Shaping a minibinder for a DUF3305 domain

A methionine sits in the middle of this site, on a helix that also presents an aspartate, two prolines and a tyrosine. The target is a DUF3305 domain-containing protein from Betaproteobacteria, and the binder has 80 residues and three helices. All structures and binding outcomes here are computed predictions, not measurements.

Target sequence: MPATRISVSVEFERLAVASRWVDARWQPSRVSYVDRDPADADESAAERIDAAGALERWRFPGQTIEMHPSEAEGYYLNLNSPDPRSFVMWRRRDDPDAEPAVYPVVVTLSYNQAARMMDGGEQVDSVPLDPDLRAMLEPYVAVHYKPEPRRKHKRNDPFADGAFVRDRHGDGKARG

Starting binder: SVKEFIELLFKMLKKILPEIKNNPKFYDQYEEFKKEFKEIIKNGDKDDPKTQEKLYKLAAKMNIELSRLRREKEAEEAEE

The two are predicted to dock like this:
Amino acid sequence: MPATRISVSVEFERLAVASRWVDARWQPSRVSYVDRDPADADESAAERIDAAGALERWRFPGQTIEMHPSEAEGYYLNLNSPDPRSFVMWRRRDDPDAEPAVYPVVVTLSYNQAARMMDGGEQVDSVPLDPDLRAMLEPYVAVHYKPEPRRKHKRNDPFADGAFVRDRHGDGKARG
Amino acid sequence: SVKEFIELLFKMLKKILPEIKNNPKFYDQYEEFKKEFKEIIKNGDKDDPKTQEKLYKLAAKMNIELSRLRREKEAEEAEE
Repeated sequence: MPATRISVSVEFERLAVASRWVDARWQPSRVSYVDRDPADADESAAERIDAAGALERWRFPGQTIEMHPSEAEGYYLNLNSPDPRSFVMWRRRDDPDAEPAVYPVVVTLSYNQAARMMDGGEQVDSVPLDPDLRAMLEPYVAVHYKPEPRRKHKRNDPFADGAFVRDRHGDGKARG
Repeated sequence: SVKEFIELLFKMLKKILPEIKNNPKFYDQYEEFKKEFKEIIKNGDKDDPKTQEKLYKLAAKMNIELSRLRREKEAEEAEE
């Protein structure tokens, strides 16, 4: 099935701090839903949207999230976490004088995809899930997440020592 | 199912609409969502992936609007 695409903008912060091996620290800071048809290509260059002292904010307006049914478990786990996130895989440009010196490569709402990218050695950071992106993610999970029945595993609660007793007290189960 | 999700969204939107003081355009949007939902159900097989994609897109639009209305209601309550 073709991937569902969601238009987003990605913001990075740049902190001008000298360090042993980087002149500036970069990190993603925000992923925002954009109400633009993903089929309408946006080749806009990254733009500096704020500067205050040593801190700059840069916006990458033409980004997309590709939603895949195969990642539905990763979406579900994200939504059910205490602090749902957007995950940004990003890289530093080859030219050390490039401005901005970084670029986003993949934005995903799947915890599992983010974990695989990190296991593969990629730079992945997370930001809070935008309320509009959450609102798009919820129905996507409703369409594509097909959980297997998990009721057999609920008995492994470590504070319910009766788990072994419940499995082996036959008169309780026989009645019904 | 996404259809049941949309039906829940209609109930939630219908409940919050009269609580929003100055958003008459939202009633027009609500009626447009209803028309779109009826068209998708009338014209498609509920088990067809294309129908499910259309339902998802509708559900996403509705849920974004609901989320924004809830935030607007919270802002109105903070002013009171």

Swaps are always in the binder, and the residues contacted are always the target's. Each variant is compared with the parent sequence, the best design so far, which stays unchanged unless noted.

Binder Val2 rests on target Val143, Ile64 on Tyr33 and Met136, and Arg68 forms a salt bridge with Asp132. Would V2T, I64V and R68L disrupt binding? Yes, predicted binding is severely disrupted. The binder shifts, Thr2 leaves Val143, and Leu68 only grazes Asp132. Losing the charge pair plausibly contributes.

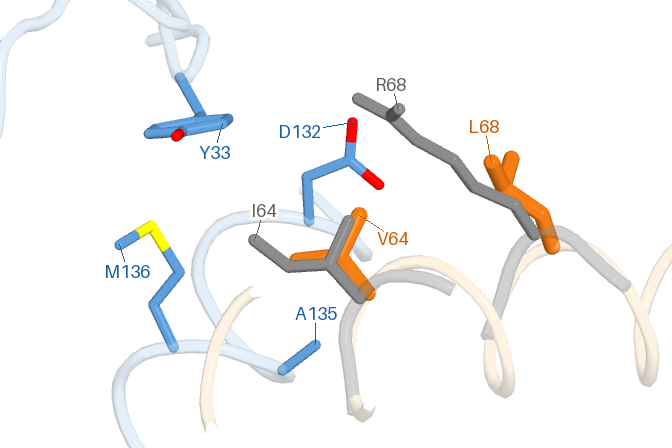
I64V and R68L near target Tyr33, Asp132 and Met136, with old side chains gray, new ones orange and target residues blue. Each close-up shows one of several predicted models, with close polar atoms joined by dashes; the discussion ignores those that don't recur across predictions.

Binder Ser1 and Gln52 skim Ala142 and Val143, while Arg71 lies against Pro131 and pairs with Asp132. Do S1D, Q52E and R71E impair binding? Yes, modelled binding is greatly impaired. No reliable arrangement emerges, perhaps because Glu71 repels the aspartate that arginine attracts.

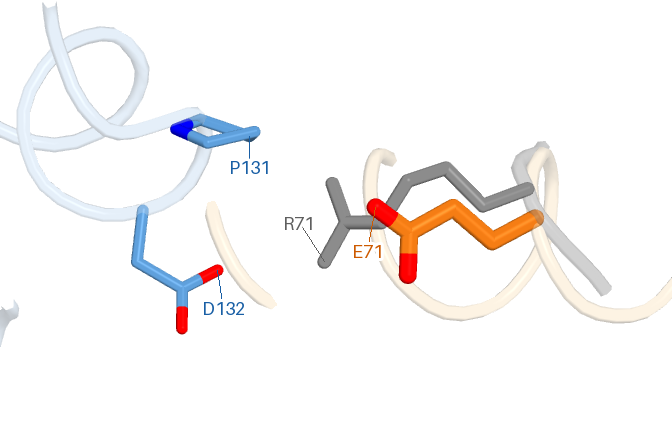
R71E overlaid on the parent pose, beside target Pro131 and Asp132.

Binder Tyr56 meets Pro139 and Tyr140 and hydrogen-bonds to the Met136 backbone; Leu8 and Glu36 lack stable target contacts. How do L8E, E36Q and Y56N look for binding? Very poor: predicted binding deteriorates sharply, with no dependable placement. Asparagine probably cannot replace the ring's packing, and Glu8 may unsettle the binder's fold.

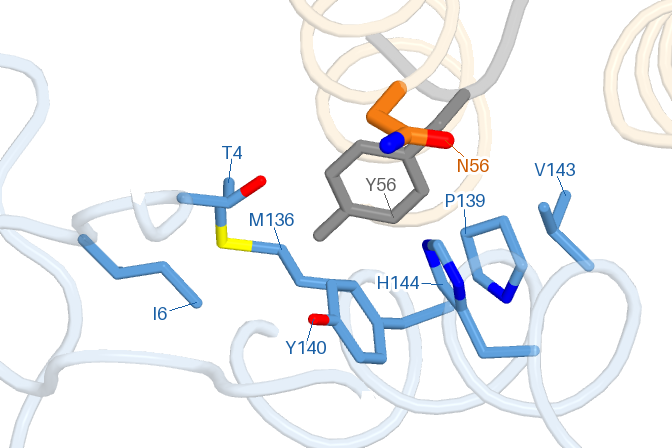
Y56N among target Met136, Pro139 and Tyr140.

Binder Lys25 and Lys50 make no lasting target contact, and Ile64 touches Tyr33 and Met136. Do K25A, K50E and I64V compromise recognition? No, predicted recognition improves, and this becomes the parent sequence. Val64 sits against Asp132 and Ala135, while binder Glu53 gains a hydrogen bond to Thr4. Reaching that target strand may help, though no single swap can be credited.

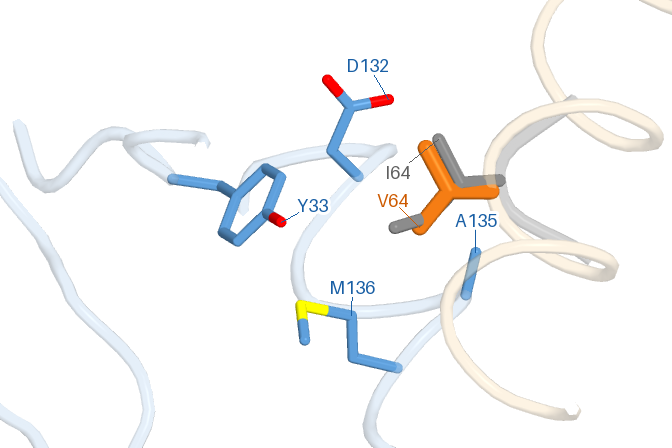
I64V beside target Tyr33, Asp132, Ala135 and Met136.

Binder Tyr56 now also touches Thr4, Arg68 pairs with Asp132, and Met62 has no regular partner. Would Y56I, M62I and R68K disrupt binding? Yes, computed binding falls steeply. Ile56 contacts Tyr140 and Val143 without the backbone hydrogen bond, and Lys68 scarcely reaches Asp132, suggesting that positive charge alone may not suffice there.

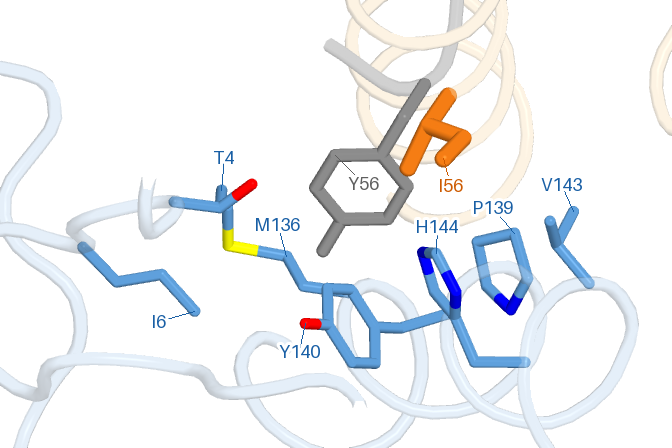
Y56I near target Met136, Tyr140 and Val143.

Binder Ala60 nestles against Met136, while Arg68 and Arg71 share Asp132. Do A60Q, R68F and R71K impair binding? Yes, heavily, in the prediction, which finds no convincing complex. Glutamine may crowd the methionine just as the aspartate loses both arginines.

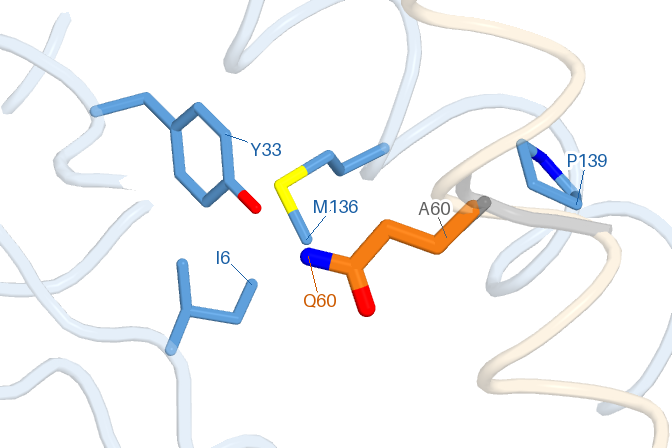
A60Q overlaid on the parent pose, near target Tyr33 and Met136.

Binder Phe5 covers Pro139 and Ala142, Tyr56 spans Thr4 and the target helix, and Arg71 meets Pro131 and Asp132. How do F5H, Y56I and R71A look? Poor; expected binding is far weaker, and the placement is uncertain. Altering three contact points probably removes too much support.

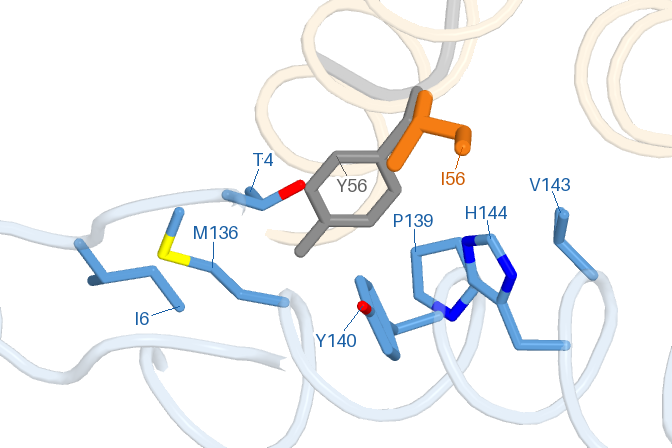
Y56I overlaid on the parent pose, among target Thr4, Pro139 and Tyr140.

Binder Glu53 hydrogen-bonds to Thr4, whereas Met12 and Lys57 hold no target residue. Do M12K, E53V and K57I compromise recognition? No, modelled recognition improves, and all three carry forward. Val53 touches Pro2 and Thr4, and Ile57 joins it on Thr4. Binder Pro49 also reaches Pro2, and Lys61 forms a salt bridge with Asp35. Branched nonpolar side chains seem to suit these uncharged residues near the target's amino terminus.

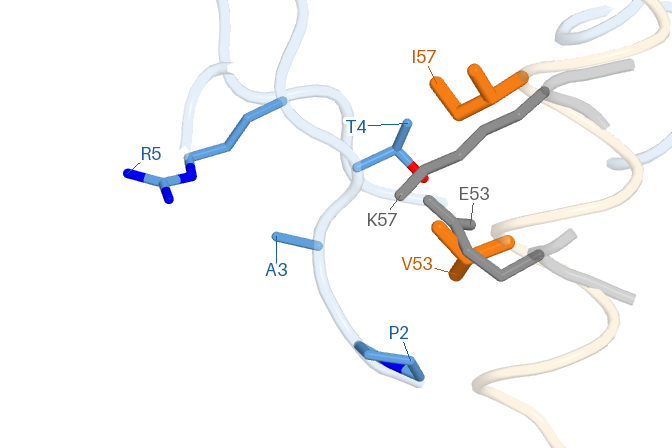
E53V and K57I along target Pro2, Ala3, Thr4 and Arg5.

Binder Phe5 lies on Pro139 and Ala142, Val53 on Pro2 and Thr4, and Arg71 on Pro131 and Asp132. Would F5L, V53I and R71D disrupt binding? Yes, predicted binding drops drastically, leaving no trustworthy pose. Charge reversal beside Asp132 is the likeliest cause, since the other swaps stay hydrophobic.

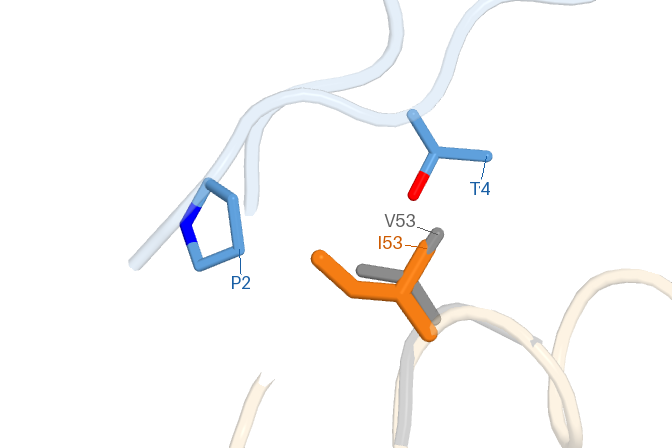
V53I overlaid on the parent pose, beside target Pro2 and Thr4.

Binder Val53 contacts Pro2 and Thr4, Lys61 pairs with Asp35, and Ala59 has no consistent partner. Do V53N, A59W and K61L impair binding? Yes, computed binding is badly impaired. Asn53 hydrogen-bonds to Thr4 and Trp59 lands on Pro139 and Val143, but the binder moves, losing the Asp35 bridge and Phe5's hold on Pro139. The bulky tryptophan may displace existing packing.

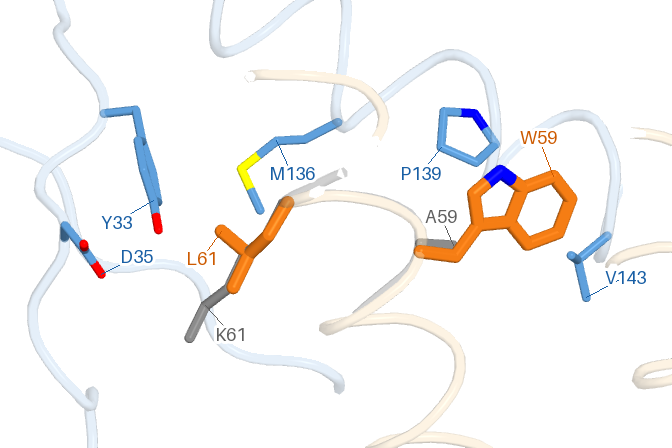
K61L and A59W with target Asp35, Pro139 and Val143.

Binder Tyr56 and Ala60 both engage Met136, while Tyr27 lies outside the interface. How do Y27E, Y56L and A60G look? Unremarkable, with predicted binding about unchanged, so the parent sequence stays. Leu56 finds Tyr140, Val143 and His144, and binder Ala59 and Asn63 settle on Pro139. These gains may offset looser contact with Met136 and a lost Asp35 bridge.

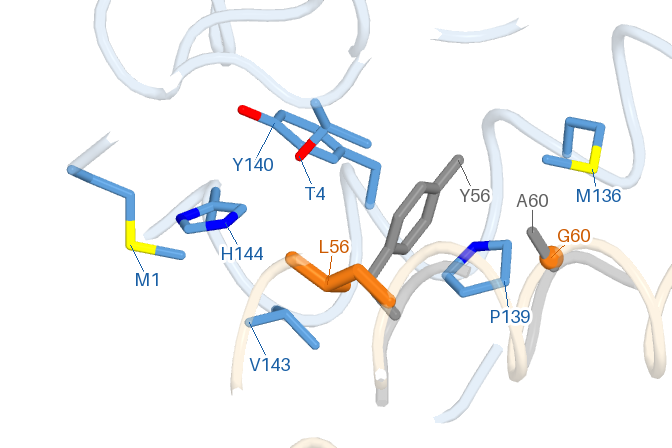
Y56L and A60G near target Met136, Tyr140, Val143 and His144.

Binder Tyr56 hydrogen-bonds to the Met136 backbone, Val64 touches Asp132, Ala135 and Met136, and Lys3 lacks a target partner. Do K3M, Y56F and V64I compromise recognition? No, recognition is predicted to improve, making this the parent sequence. Phe56 fits against Thr4, Met136, Pro139 and Tyr140, Ile64 reaches Tyr33, and Met3 stays unengaged. The hydrogen bond appears dispensable when the ring itself meets the methionine.

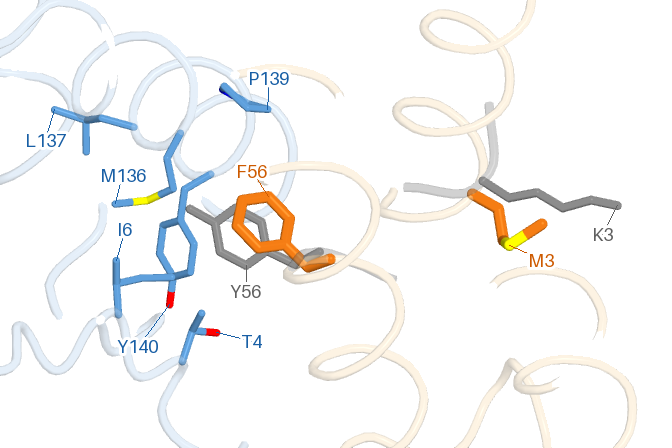
Y56F and K3M, with target Thr4, Met136, Pro139 and Tyr140.

Binder Phe56 occupies that patch, Ile64 touches Tyr33 and Asp132, and Glu65 has no stable contact. Would F56I, I64V and E65L disrupt binding? Yes, modelled binding weakens. Ile56 moves to Tyr140, Val143 and His144, Val64 leaves Tyr33, and the Asp35 bridge disappears. Isoleucine probably cannot span strand and helix as the ring does.

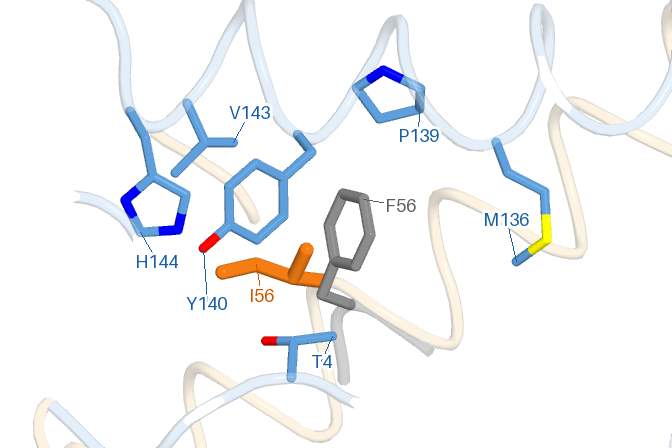
F56I among target Thr4, Met136, Tyr140 and His144.

Binder Pro49 touches Met1 and Pro2, Phe56 sits on the Met136 patch, and Ile57 rests on Thr4. Do P49I, F56Y and I57R impair binding? Yes, expected binding is much weaker. Tyr56 restores its hydrogen bond, but the binder slides, Ile49 keeps only Met1, Arg57 leaves Thr4, and the Asp35 bridge breaks. Since earlier parents tolerate tyrosine, the other two swaps are likelier causes.

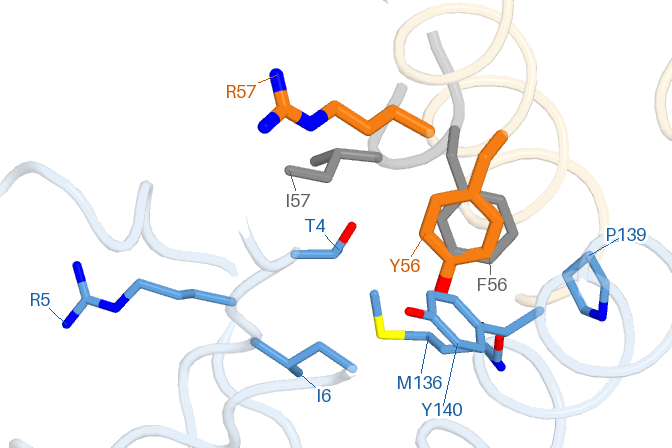
F56Y and I57R near target Thr4, Arg5 and Met136.

Binder Val53 leans on Pro2, while Leu9 and Glu31 make no lasting target contact. How do L9V, E31K and V53E look? Poor; predicted binding deteriorates. Glu53 merely brushes Met1 and Thr4, binder Pro49 loses Pro2, and Ile57 loses Thr4. Glutamate seems to suit this patch less well than valine.

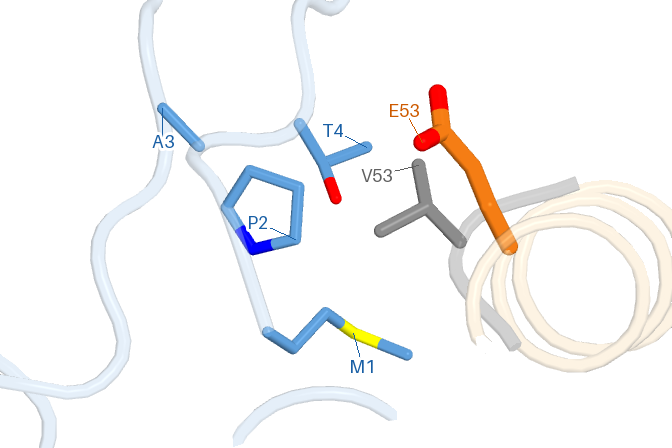
V53E beside target Met1, Pro2 and Thr4.

Binder Phe5 touches Pro139, Gln52 grazes Met1, and Phe56 spans Thr4 and the target helix. Do F5L, Q52N and F56W compromise recognition? Yes, computed recognition suffers greatly. Leu5 retains Pro139, while Trp56 gains Ile6 and Val143 but gives up Met136 and Pro139. The larger ring may not fit where phenylalanine sits.

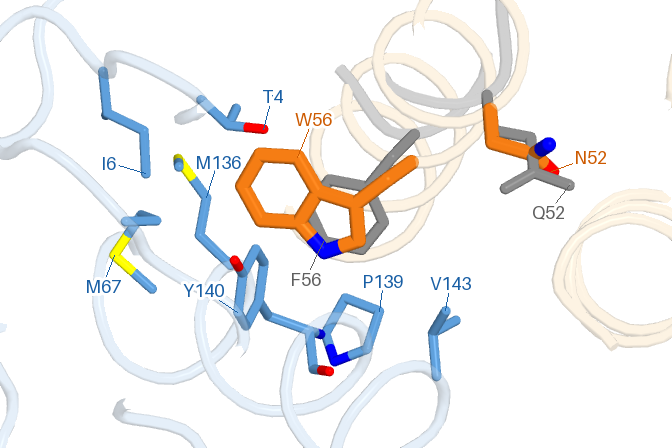
F56W and Q52N, with target Ile6, Met136, Tyr140 and Val143.

Binder Pro49 meets Met1 and Pro2, Asn63 hydrogen-bonds to the Ala135 backbone, and Arg71 pairs with Asp132. Would P49I, N63E and R71E disrupt binding? Yes, predicted binding is severely disrupted, with no credible docking. Two added carboxylates probably repel target Asp132 and Glu138.

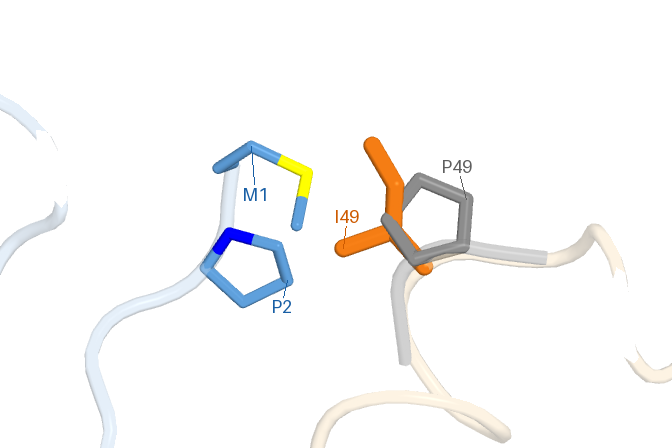
P49I overlaid on the parent pose, beside target Met1 and Pro2.

Binder Val2 skims Val143, Val53 contacts Pro2, and Lys61 pairs with Asp35. Do V2T, V53T and K61Y impair binding? Yes, modelled binding is strongly impaired. Tyr61 offers Asp35 only a hydrogen bond, Thr53 disengages, and binder Phe56 and Ile57 lose Met136 and Thr4, respectively. Weaker charge pairing and looser packing likely add up.

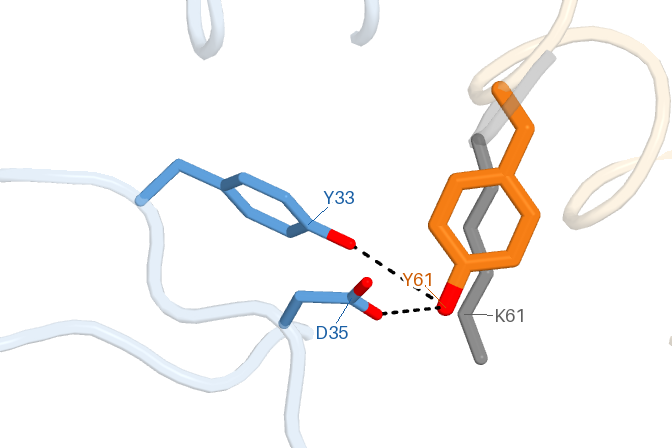
K61Y beside target Tyr33 and Asp35.

The best design carries K3M, M12K, K25A, K50E, E53V, Y56F and K57I, with position 64 back at isoleucine, and is predicted to bind far better than the start.

Final binder: SVMEFIELLFKKLKKILPEIKNNPAFYDQYEEFKKEFKEIIKNGDKDDPETQVKLFILAAKMNIELSRLRREKEAEEAEE

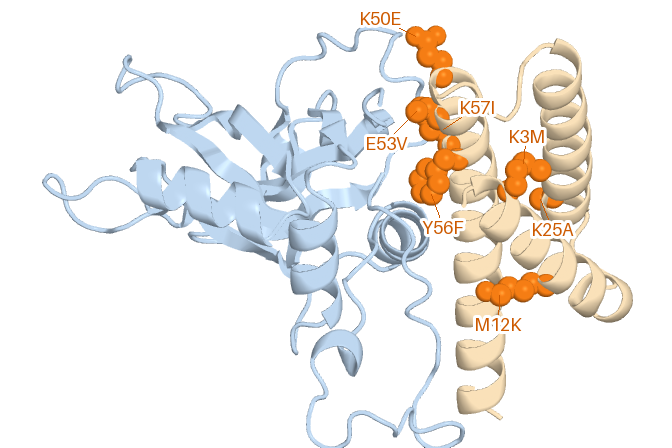
The final complex, with the target pale blue, the binder pale orange and side chains that differ from the start as orange spheres.

The predictions favor an interface carried by the binder's third helix, helped by Phe5 on target Pro139. At its center, Phe56 and a small Ala60 meet Met136, while Asn63 bonds to the Ala135 backbone and Ile64 reaches Tyr33. At one end, nonpolar Pro49, Val53 and Ile57 cover target Met1, Pro2 and Thr4. Toward the other, Lys61 pairs with Asp35, and Arg68 and Arg71 with Asp132.

They disfavor replacing either arginine, putting polar side chains at 53 or 57, adding bulk at 59 or 60, and using isoleucine or tryptophan at 56. Because every variant combines several swaps, each of these preferences remains an inference.